User: The target is Hcp, a type VI secretion system needle protein from Flavobacteriaceae.

Target sequence: MSFLSQLEINDKKYKILECTFDFDQPLDDSGRPSGRPRGGIILLTLEFTNETNLLTWMVSPTQQEDGKVTFFRQDGMSKMLSIEFTKAYCAKLSGYFNHTGNQPLKLRIKITAEEMNLNNVPFKNNWPVKQ

Starting minibinder: SKLIIREAKAYLMSFARLLIDAFRKDTGDPNVEKYIELEFKDVTNYNPDTGTGIVTLTIRHAGRVIELEAEVDLSNN

In silico complex, binder last:
Amino acid sequence: MSFLSQLEINDKKYKILECTFDFDQPLDDSGRPSGRPRGGIILLTLEFTNETNLLTWMVSPTQQEDGKVTFFRQDGMSKMLSIEFTKAYCAKLSGYFNHTGNQPLKLRIKITAEEMNLNNVPFKNNWPVKQ
Amino acid sequence: SKLIIREAKAYLMSFARLLIDAFRKDTGDPNVEKYIELEFKDVTNYNPDTGTGIVTLTIRHAGRVIELEAEVDLSNN
Repeated sequence: MSFLSQLEINDKKYKILECTFDFDQPLDDSGRPSGRPRGGIILLTLEFTNETNLLTWMVSPTQQEDGKVTFFRQDGMSKMLSIEFTKAYCAKLSGYFNHTGNQPLKLRIKITAEEMNLNNVPFKNNWPVKQ
Repeated sequence: SKLIIREAKAYLMSFARLLIDAFRKDTGDPNVEKYIELEFKDVTNYNPDTGTGIVTLTIRHAGRVIELEAEVDLSNN
């Protein structure tokens, strides 16, 4: 089974090659939750297509974006999973080139979002008020 | 070979110019490249089993660090 995956920001679509996200919740000594869930971080490997909007997002310390990561079923038309994020920063960018192959340029980015919605399961970080 | 490394460096520089343009737009400073540091590291992480290595370009500006890597095949058999 293969999936198509894309990142969409401001009507620009990017092919996702790899995606990692997690959420955790601190636990007490008995194994029960002891604090709010933590998360809102998405790690993506993207195929670079000469669109430079991601670069402008990365270099800005203040630019926030809303966007969506979508995983499609094999037919490419129906959704399997979506992650919507709001008020997100691009916290890290790196590039990987394979000079000896015909592979495209790959970008690895780290997204940290204030709000996230995983298939209608909401999550919100309580970021401190900027001083 | 030195040719492969030079080609990899040229490719990394072409991407770095896109980043410099992005920094220029973000800061509004037409002279931003005076404050951007570029550092190449030739062939690190050489793998003798595959004959491959990594050429790295590090870009630094205002405490921000971006690393670009190009994998090169240095085997010639």

All structures and binding outcomes here are computed, and none rests on an experiment.

What happens when binder Ala22, in the first helix, changes to His?

Advisor: Predicted binding is far weaker. Ala22 rests against target Leu55 and Val59, and the mutant cannot be placed on the target with confidence. A bulky, polar ring probably fits poorly where a methyl group meets these hydrophobic side chains. The starting design remains the parent.

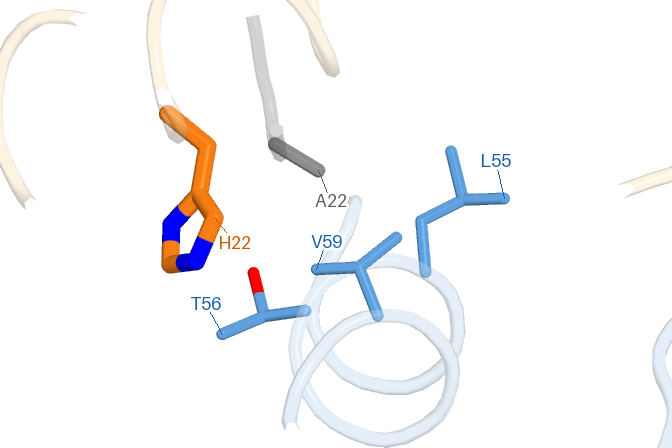
Binder Ala22 to His, with the old side chain in gray, the new one in orange and target Leu55, Thr56 and Val59 in blue. Throughout, dashed lines are the polar contacts of just the one model drawn; the description keeps to bonds found in a majority of the models.

User: What about Ala8 to Tyr, Phe15 to Met and Leu18 to His together, in the same helix?

Advisor: This mutant is predicted to be deleterious and is dropped. In the parent, Ala8 only grazes target His99, but Phe15 nestles among target Phe48, Leu55, Phe97, Leu105 and Leu107, and Leu18 meets Phe48 and Leu55. The mutant has no reliable pose. Disruption of that hydrophobic cluster is plausible, though no single substitution can be blamed.

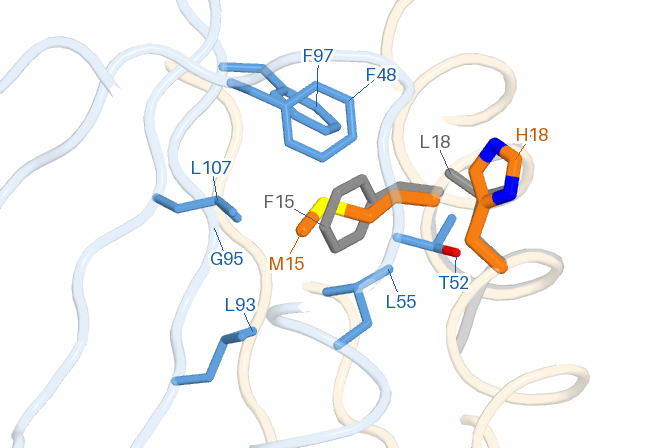
Binder Phe15 to Met and Leu18 to His, with target residues including Phe48, Leu55, Phe97 and Leu107.

User: How does binder Asp26 to Thr fare?

Advisor: Predicted binding is essentially unchanged, so Asp stays. From the helix, Asp26 touches target Val59 and hydrogen-bonds to Ser60. Thr loses that bond but still touches both and adds target Thr56, which may compensate. Binder Glu71 also loses a backbone hydrogen bond to target His99.

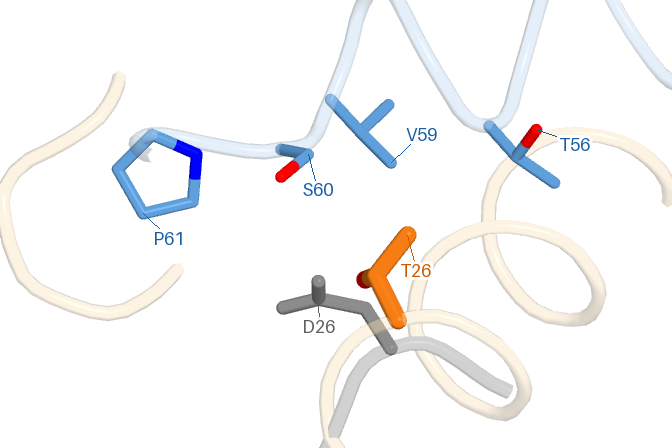
Binder Asp26 to Thr beside target Thr56, Val59, Ser60 and Pro61.

User: And Phe15 to Ile, Leu19 to Met and Asp26 to Phe, along the binder helix?

Advisor: They are expected to reduce affinity greatly, and the parent stands. The substitutions alter Phe15 in its hydrophobic cluster, Leu19 against target Leu55, and the hydrogen-bond partner of target Ser60. No dependable complex emerges. Losing the ring at position 15 may contribute, but its effect is not isolated.

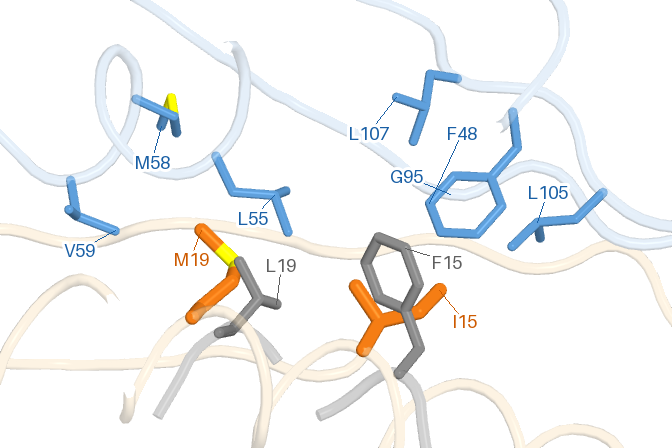
Binder Phe15 to Ile and Leu19 to Met, with target residues including Phe48, Leu55, Val59 and Leu105.

User: What does Glu7 to Asn do, early in the binder helix?

Advisor: It is predicted to be neutral and is not kept. Glu7 both touches and hydrogen-bonds to target His99. Asn keeps the contact without the bond, suggesting that this bond contributes little.

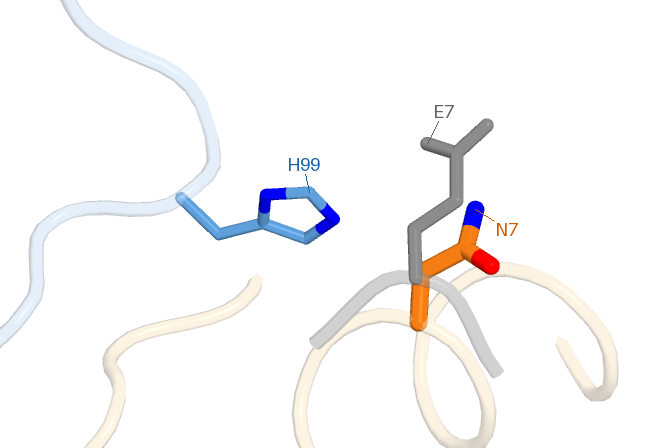
Binder Glu7 to Asn next to target His99.

User: What if binder Ala22 changes to Met?

Advisor: Predicted binding is reduced, though less than with His, so Ala stays. Met is hydrophobic, like target Leu55 and Val59, yet the mutant has no trustworthy placement. The likely limit is space between the binder and target helices, with the flexible Met perhaps easier to accommodate than a ring.

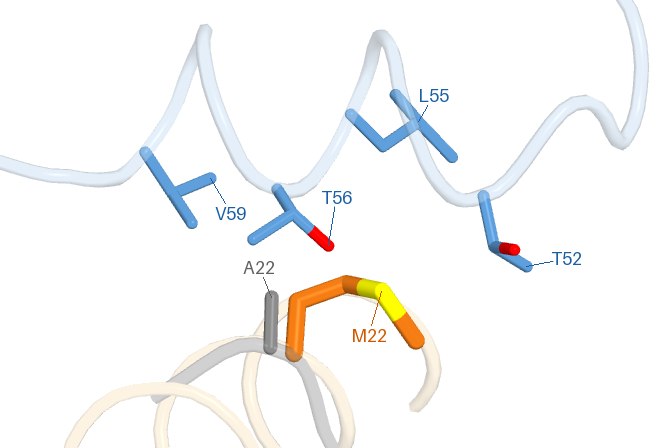
Binder Ala22 to Met with target Thr52, Leu55, Thr56 and Val59.

User: How about the neighboring binder residue, Phe23 to Glu?

Advisor: That is predicted to be strongly deleterious, and the parent is retained. Phe23 lies against target Val59, while the mutant's position is uncertain. A carboxylate is presumably a poor replacement for a large nonpolar surface beside valine.

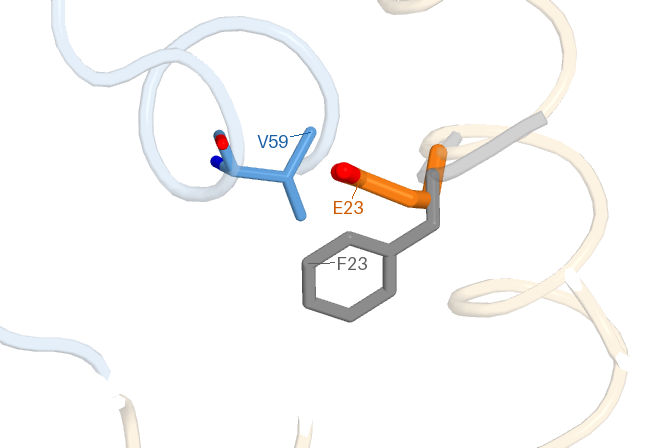
Binder Phe23 to Glu near target Val59, with the mutant laid onto the parent's pose.

User: What comes of Arg64 to Lys, in the binder's third strand?

Advisor: Predicted binding is stronger, and this mutant becomes the parent. Arg64 hydrogen-bonds to the backbone of target Met58 and Val59. Lys keeps the bond to Met58 and leans against Val59. Either positive side chain suits the exposed carbonyls at a helix end, so the contacts do not clearly explain the gain. Elsewhere, binder Leu3 reaches target His99, while binder Glu71 loses its packing against target Tyr96 and its backbone bond to His99.

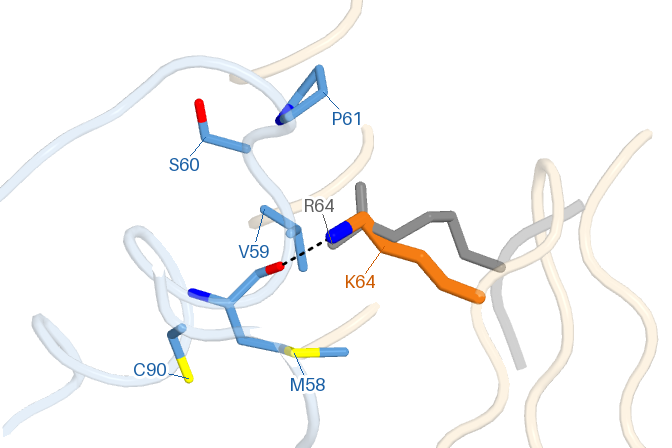
Binder Arg64 to Lys with target Met58, Val59, Ser60, Pro61 and Cys90.

User: Suppose the binder combines Ala22 to Asn, Lys64 to Tyr and Val65 to Ile?

Advisor: Predicted binding is sharply reduced, and none is carried forward. Asn puts a larger, polar group where Ala meets target Leu55 and Val59, and Tyr removes the amine that bonds to target Met58. Val65 has no consistent target contact. Without a credible pose or separate mutants, the cause remains open.

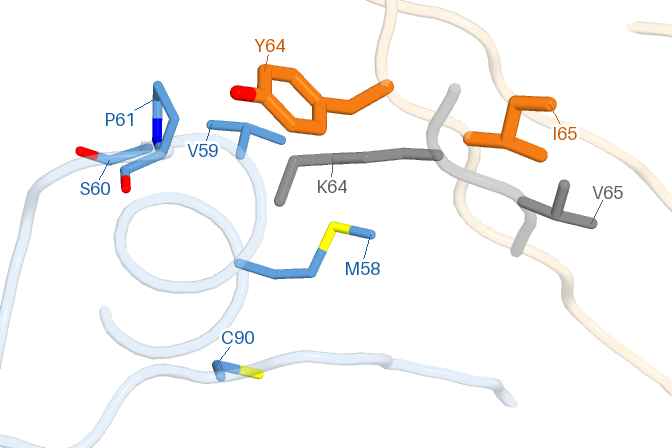
Binder Lys64 to Tyr and Val65 to Ile, with target Met58, Val59, Ser60, Pro61 and Cys90.

User: What about Glu67 to Asn, further along that binder strand?

Advisor: It is expected to leave affinity about the same, so Glu stays. Both residues pair with target Gly95 through the backbone, which probably explains the tolerance. New contacts from binder Leu3 to target Thr100 and binder Tyr11 to target Gly101 bring no evident benefit.

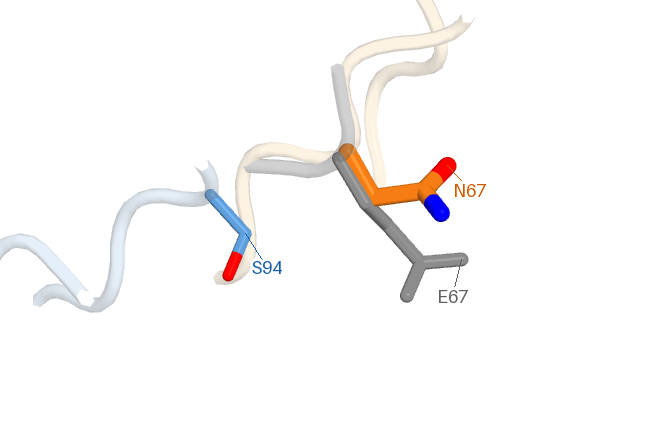
Binder Glu67 to Asn beside target Ser94.

User: How does the binder fare with Ala22 to Thr, Ile66 to Ala and Glu69 to Ile?

Advisor: Predicted binding is much weaker, and the parent stands. Ile66 normally contacts target Met58 and Leu93, while Glu69 pairs with the backbone of target Gly95 and Phe97 and touches Tyr96. The mutant has no convincing placement. Trimming Ile66 could leave a hydrophobic gap and Thr22 could crowd the target helix, but the effects cannot be separated.

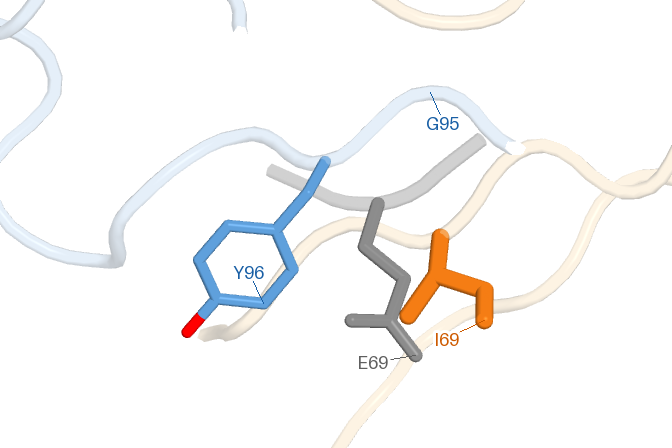
Binder Glu69 to Ile with target Gly95 and Tyr96.

User: And Leu3 to Glu, near the binder's N terminus?

Advisor: This substitution is predicted to be neutral and is not adopted. The contact with target His99 disappears. Meanwhile, binder Ala70 meets target Phe97, and binder Glu71 regains its packing against target Tyr96 and its backbone bond to His99. Leu3 appears dispensable.

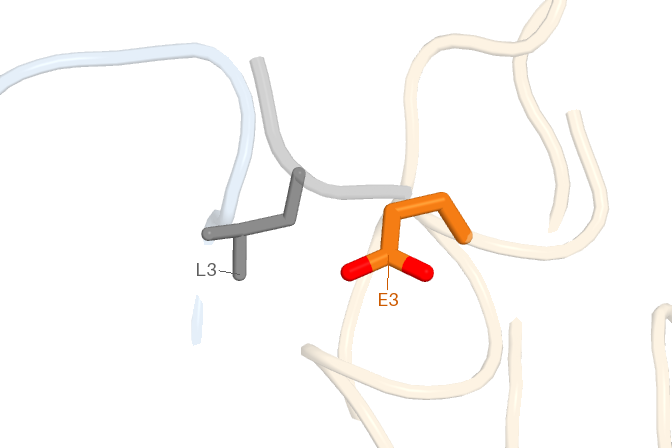
Binder Leu3 to Glu, with the parent laid onto the mutant's pose and no target residue near enough to draw.

User: What does binder Phe23 to Leu do?

Advisor: It is expected to reduce affinity severely, so Phe stays. Leu could in principle cover target Val59 as Phe does, but no reliable complex is predicted. Hydrophobicity alone seems insufficient here, and the shorter, branched side chain may lack the necessary reach or shape.

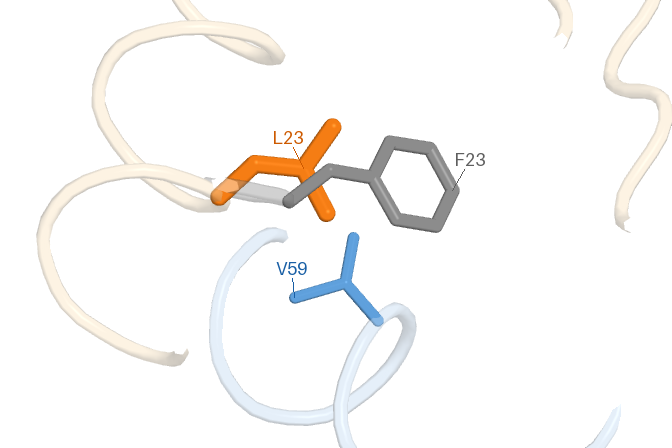
Binder Phe23 to Leu beside target Val59.

User: How about Tyr11 to Glu, in the binder helix?

Advisor: Predicted binding is improved, making this the new parent. Tyr11 lies against target Phe97, and Glu preserves that contact while adding a hydrogen bond to target His99. Its methylenes can meet the ring while its carboxylate reaches the histidine, which may account for the gain. Binder Leu18 also picks up target Thr52. Target His99 gains a backbone bond with binder Glu71 and contact with Val72, but loses Leu3.

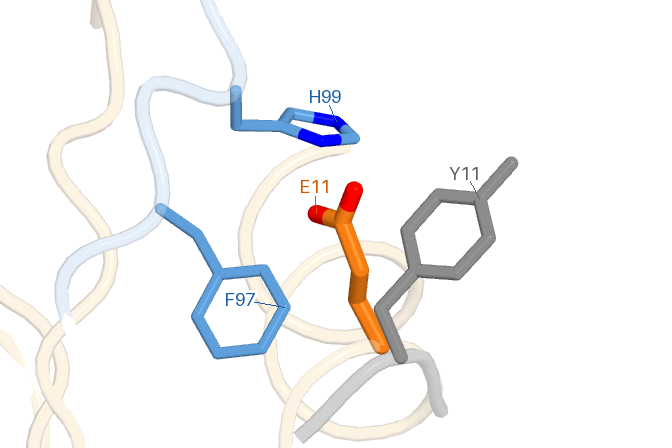
Binder Tyr11 to Glu with target Phe97 and His99.

User: What happens with binder Phe23 to Trp?

Advisor: Predicted binding is about the same, and the parent is kept. Trp covers target Val59 as Phe does, consistent with a need for a nonpolar side chain of sufficient reach. Binder Lys64 gains a bond to the backbone of target Ser60, while binder Asp26 loses touch with Val59.

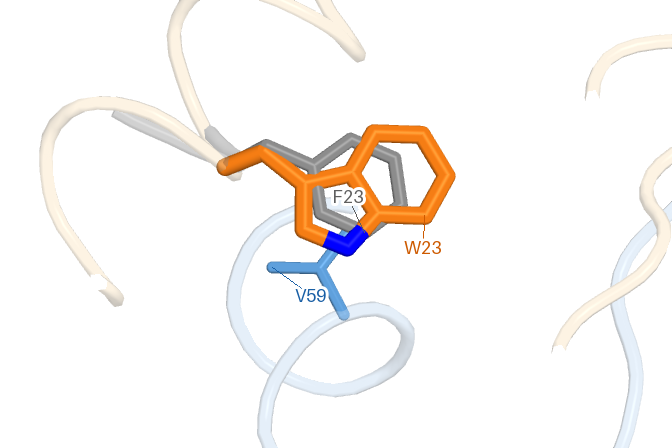
Binder Phe23 to Trp beside target Val59.

User: And Ile4 to Val, early in the binder helix?

Advisor: No real change in affinity is expected, so Ile stays. Either residue only brushes target His99, so a slightly smaller side chain probably has little to lose.

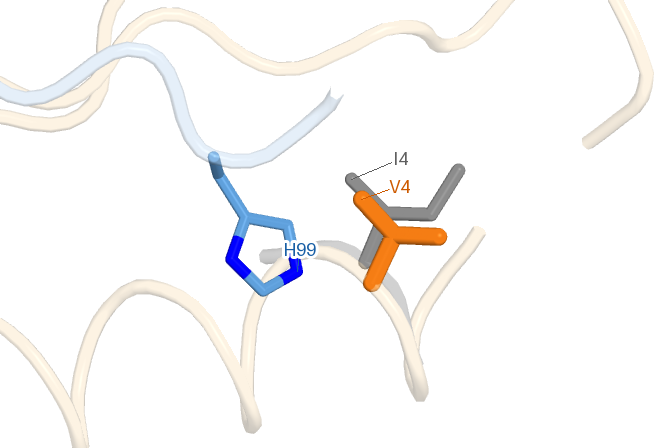
Binder Ile4 to Val near target His99.

User: What about Ala70 to Lys, in the binder's third strand?

Advisor: This is predicted to be beneficial, and the mutant becomes the parent. Ala70 scarcely reaches target Phe97, whereas Lys lies along it and hydrogen-bonds to the backbone of target Asn98. A long aliphatic stem with a polar tip seems well suited to that spot. Binder Asp26 also bonds to target Ser60, and binder Glu71 settles against target Asn98 and His99. The gain comes even though binder Glu11 loses its bond to His99, and binder Phe15 and Leu18 lose contact with target Leu55.

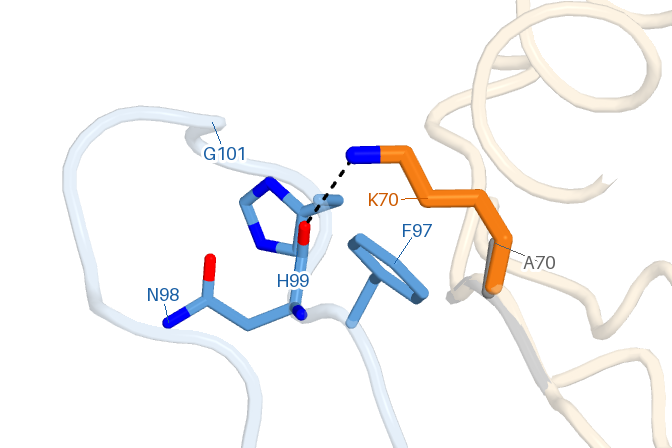
Binder Ala70 to Lys with target Phe97, Asn98, His99 and Gly101.

User: Suppose the binder combines Phe23 to Met, Lys64 to Arg and Glu67 to Pro?

Advisor: Together they are expected to enhance affinity, and all three pass into the new parent. Met23 keeps the contact with target Val59, perhaps because its unbranched chain reaches further than Leu. Lys64 in the previous parent touches Val59 and bonds to the backbone of target Cys90, whereas Arg bonds to the backbone of target Met58, Val59, Ser60 and Cys90. Pro67 retains the backbone bond with target Gly95, which its carbonyl can still accept, and adds contact with target Ser94.

Elsewhere, binder Leu19 gains target Val59 and Leu93, and binder Asp26 bonds to target Gln63. Binder Leu18 and Ala22 lose target Thr52 and Val59, respectively. This mutant alone cannot assign credit to any one substitution.

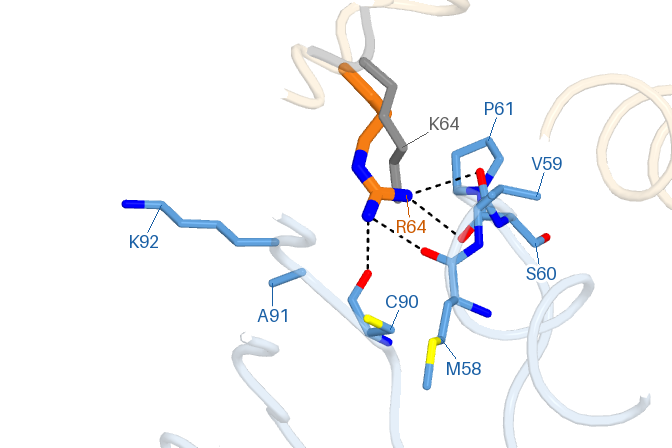
Binder Lys64 to Arg, with target residues including Met58, Val59, Ser60 and Cys90.

User: What does binder Arg64 to Lys do in this parent?

Advisor: Predicted binding is effectively unchanged, so Arg stays. Lys bonds to the backbone of target Met58, Ser60 and Cys90 and touches Val59, while binder Asp26 loses its bond to target Gln63. This suggests that the preceding gain owes more to Met23, Pro67 or both. The same substitution is favorable in the starting design, so its value appears to depend on its surroundings.

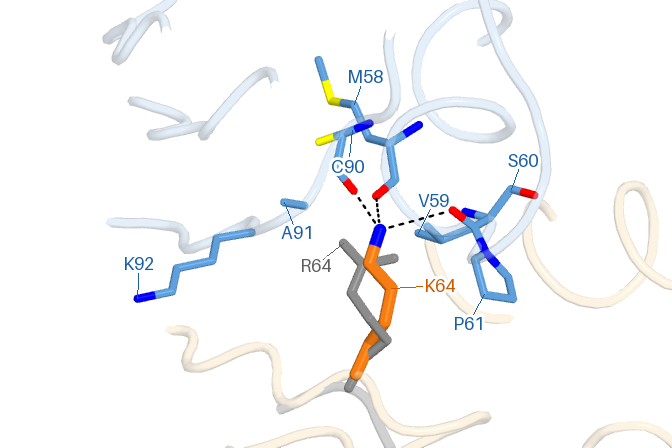
Binder Arg64 to Lys, with target residues including Met58, Val59, Ser60 and Cys90.

User: Which design ranks highest overall?

Advisor: It is the current parent, which differs from the start by Tyr11 to Glu, Phe23 to Met, Glu67 to Pro and Ala70 to Lys. Its predicted binding is far stronger than that of the starting design, and its interface is modelled with confidence.

Final sequence: SKLIIREAKAELMSFARLLIDAMRKDTGDPNVEKYIELEFKDVTNYNPDTGTGIVTLTIRHAGRVIPLEKEVDLSNN

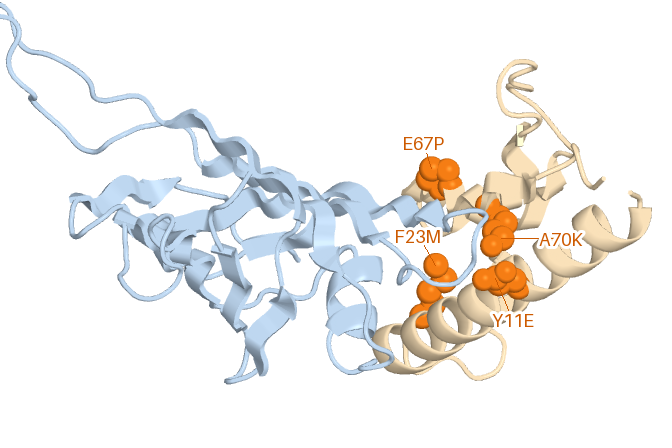
The whole final complex, with the target in pale blue, the binder in pale orange and side chains that differ from the start as orange spheres.

User: What does this target want from a binder?

Advisor: The predictions favor a helix that covers a hydrophobic surface, alongside a strand that pairs with the target's backbone. On the helix, binder Phe15, Leu18 and Leu19 supply nonpolar side chains for target Phe48, Leu55, Val59, Leu93, Leu105 and Leu107. Position 22 does best as a small Ala. Position 23 favors a long or aromatic hydrophobic residue against target Val59: Phe, Trp or, in combination, Met. Glu is preferred to Tyr at position 11, where it joins binder Leu12 against target Phe97.

On the strand, binder residues 67, 69 and 71 make backbone bonds with target Gly95 and Phe97, and Ile66 covers target Leu93. The predictions favor Lys at position 70, reaching target Phe97 and Asn98, and Arg or Lys at position 64, donating hydrogen bonds near the end of the target helix. Binder positions 3, 4, 7 and 26 tolerate the single substitutions tried.

The predictions argue against larger residues at binder position 22 and against Glu or Leu at position 23. Replacing Phe15, making Leu18 polar or shortening Ile66 also looks risky, although that evidence comes only from combined substitutions.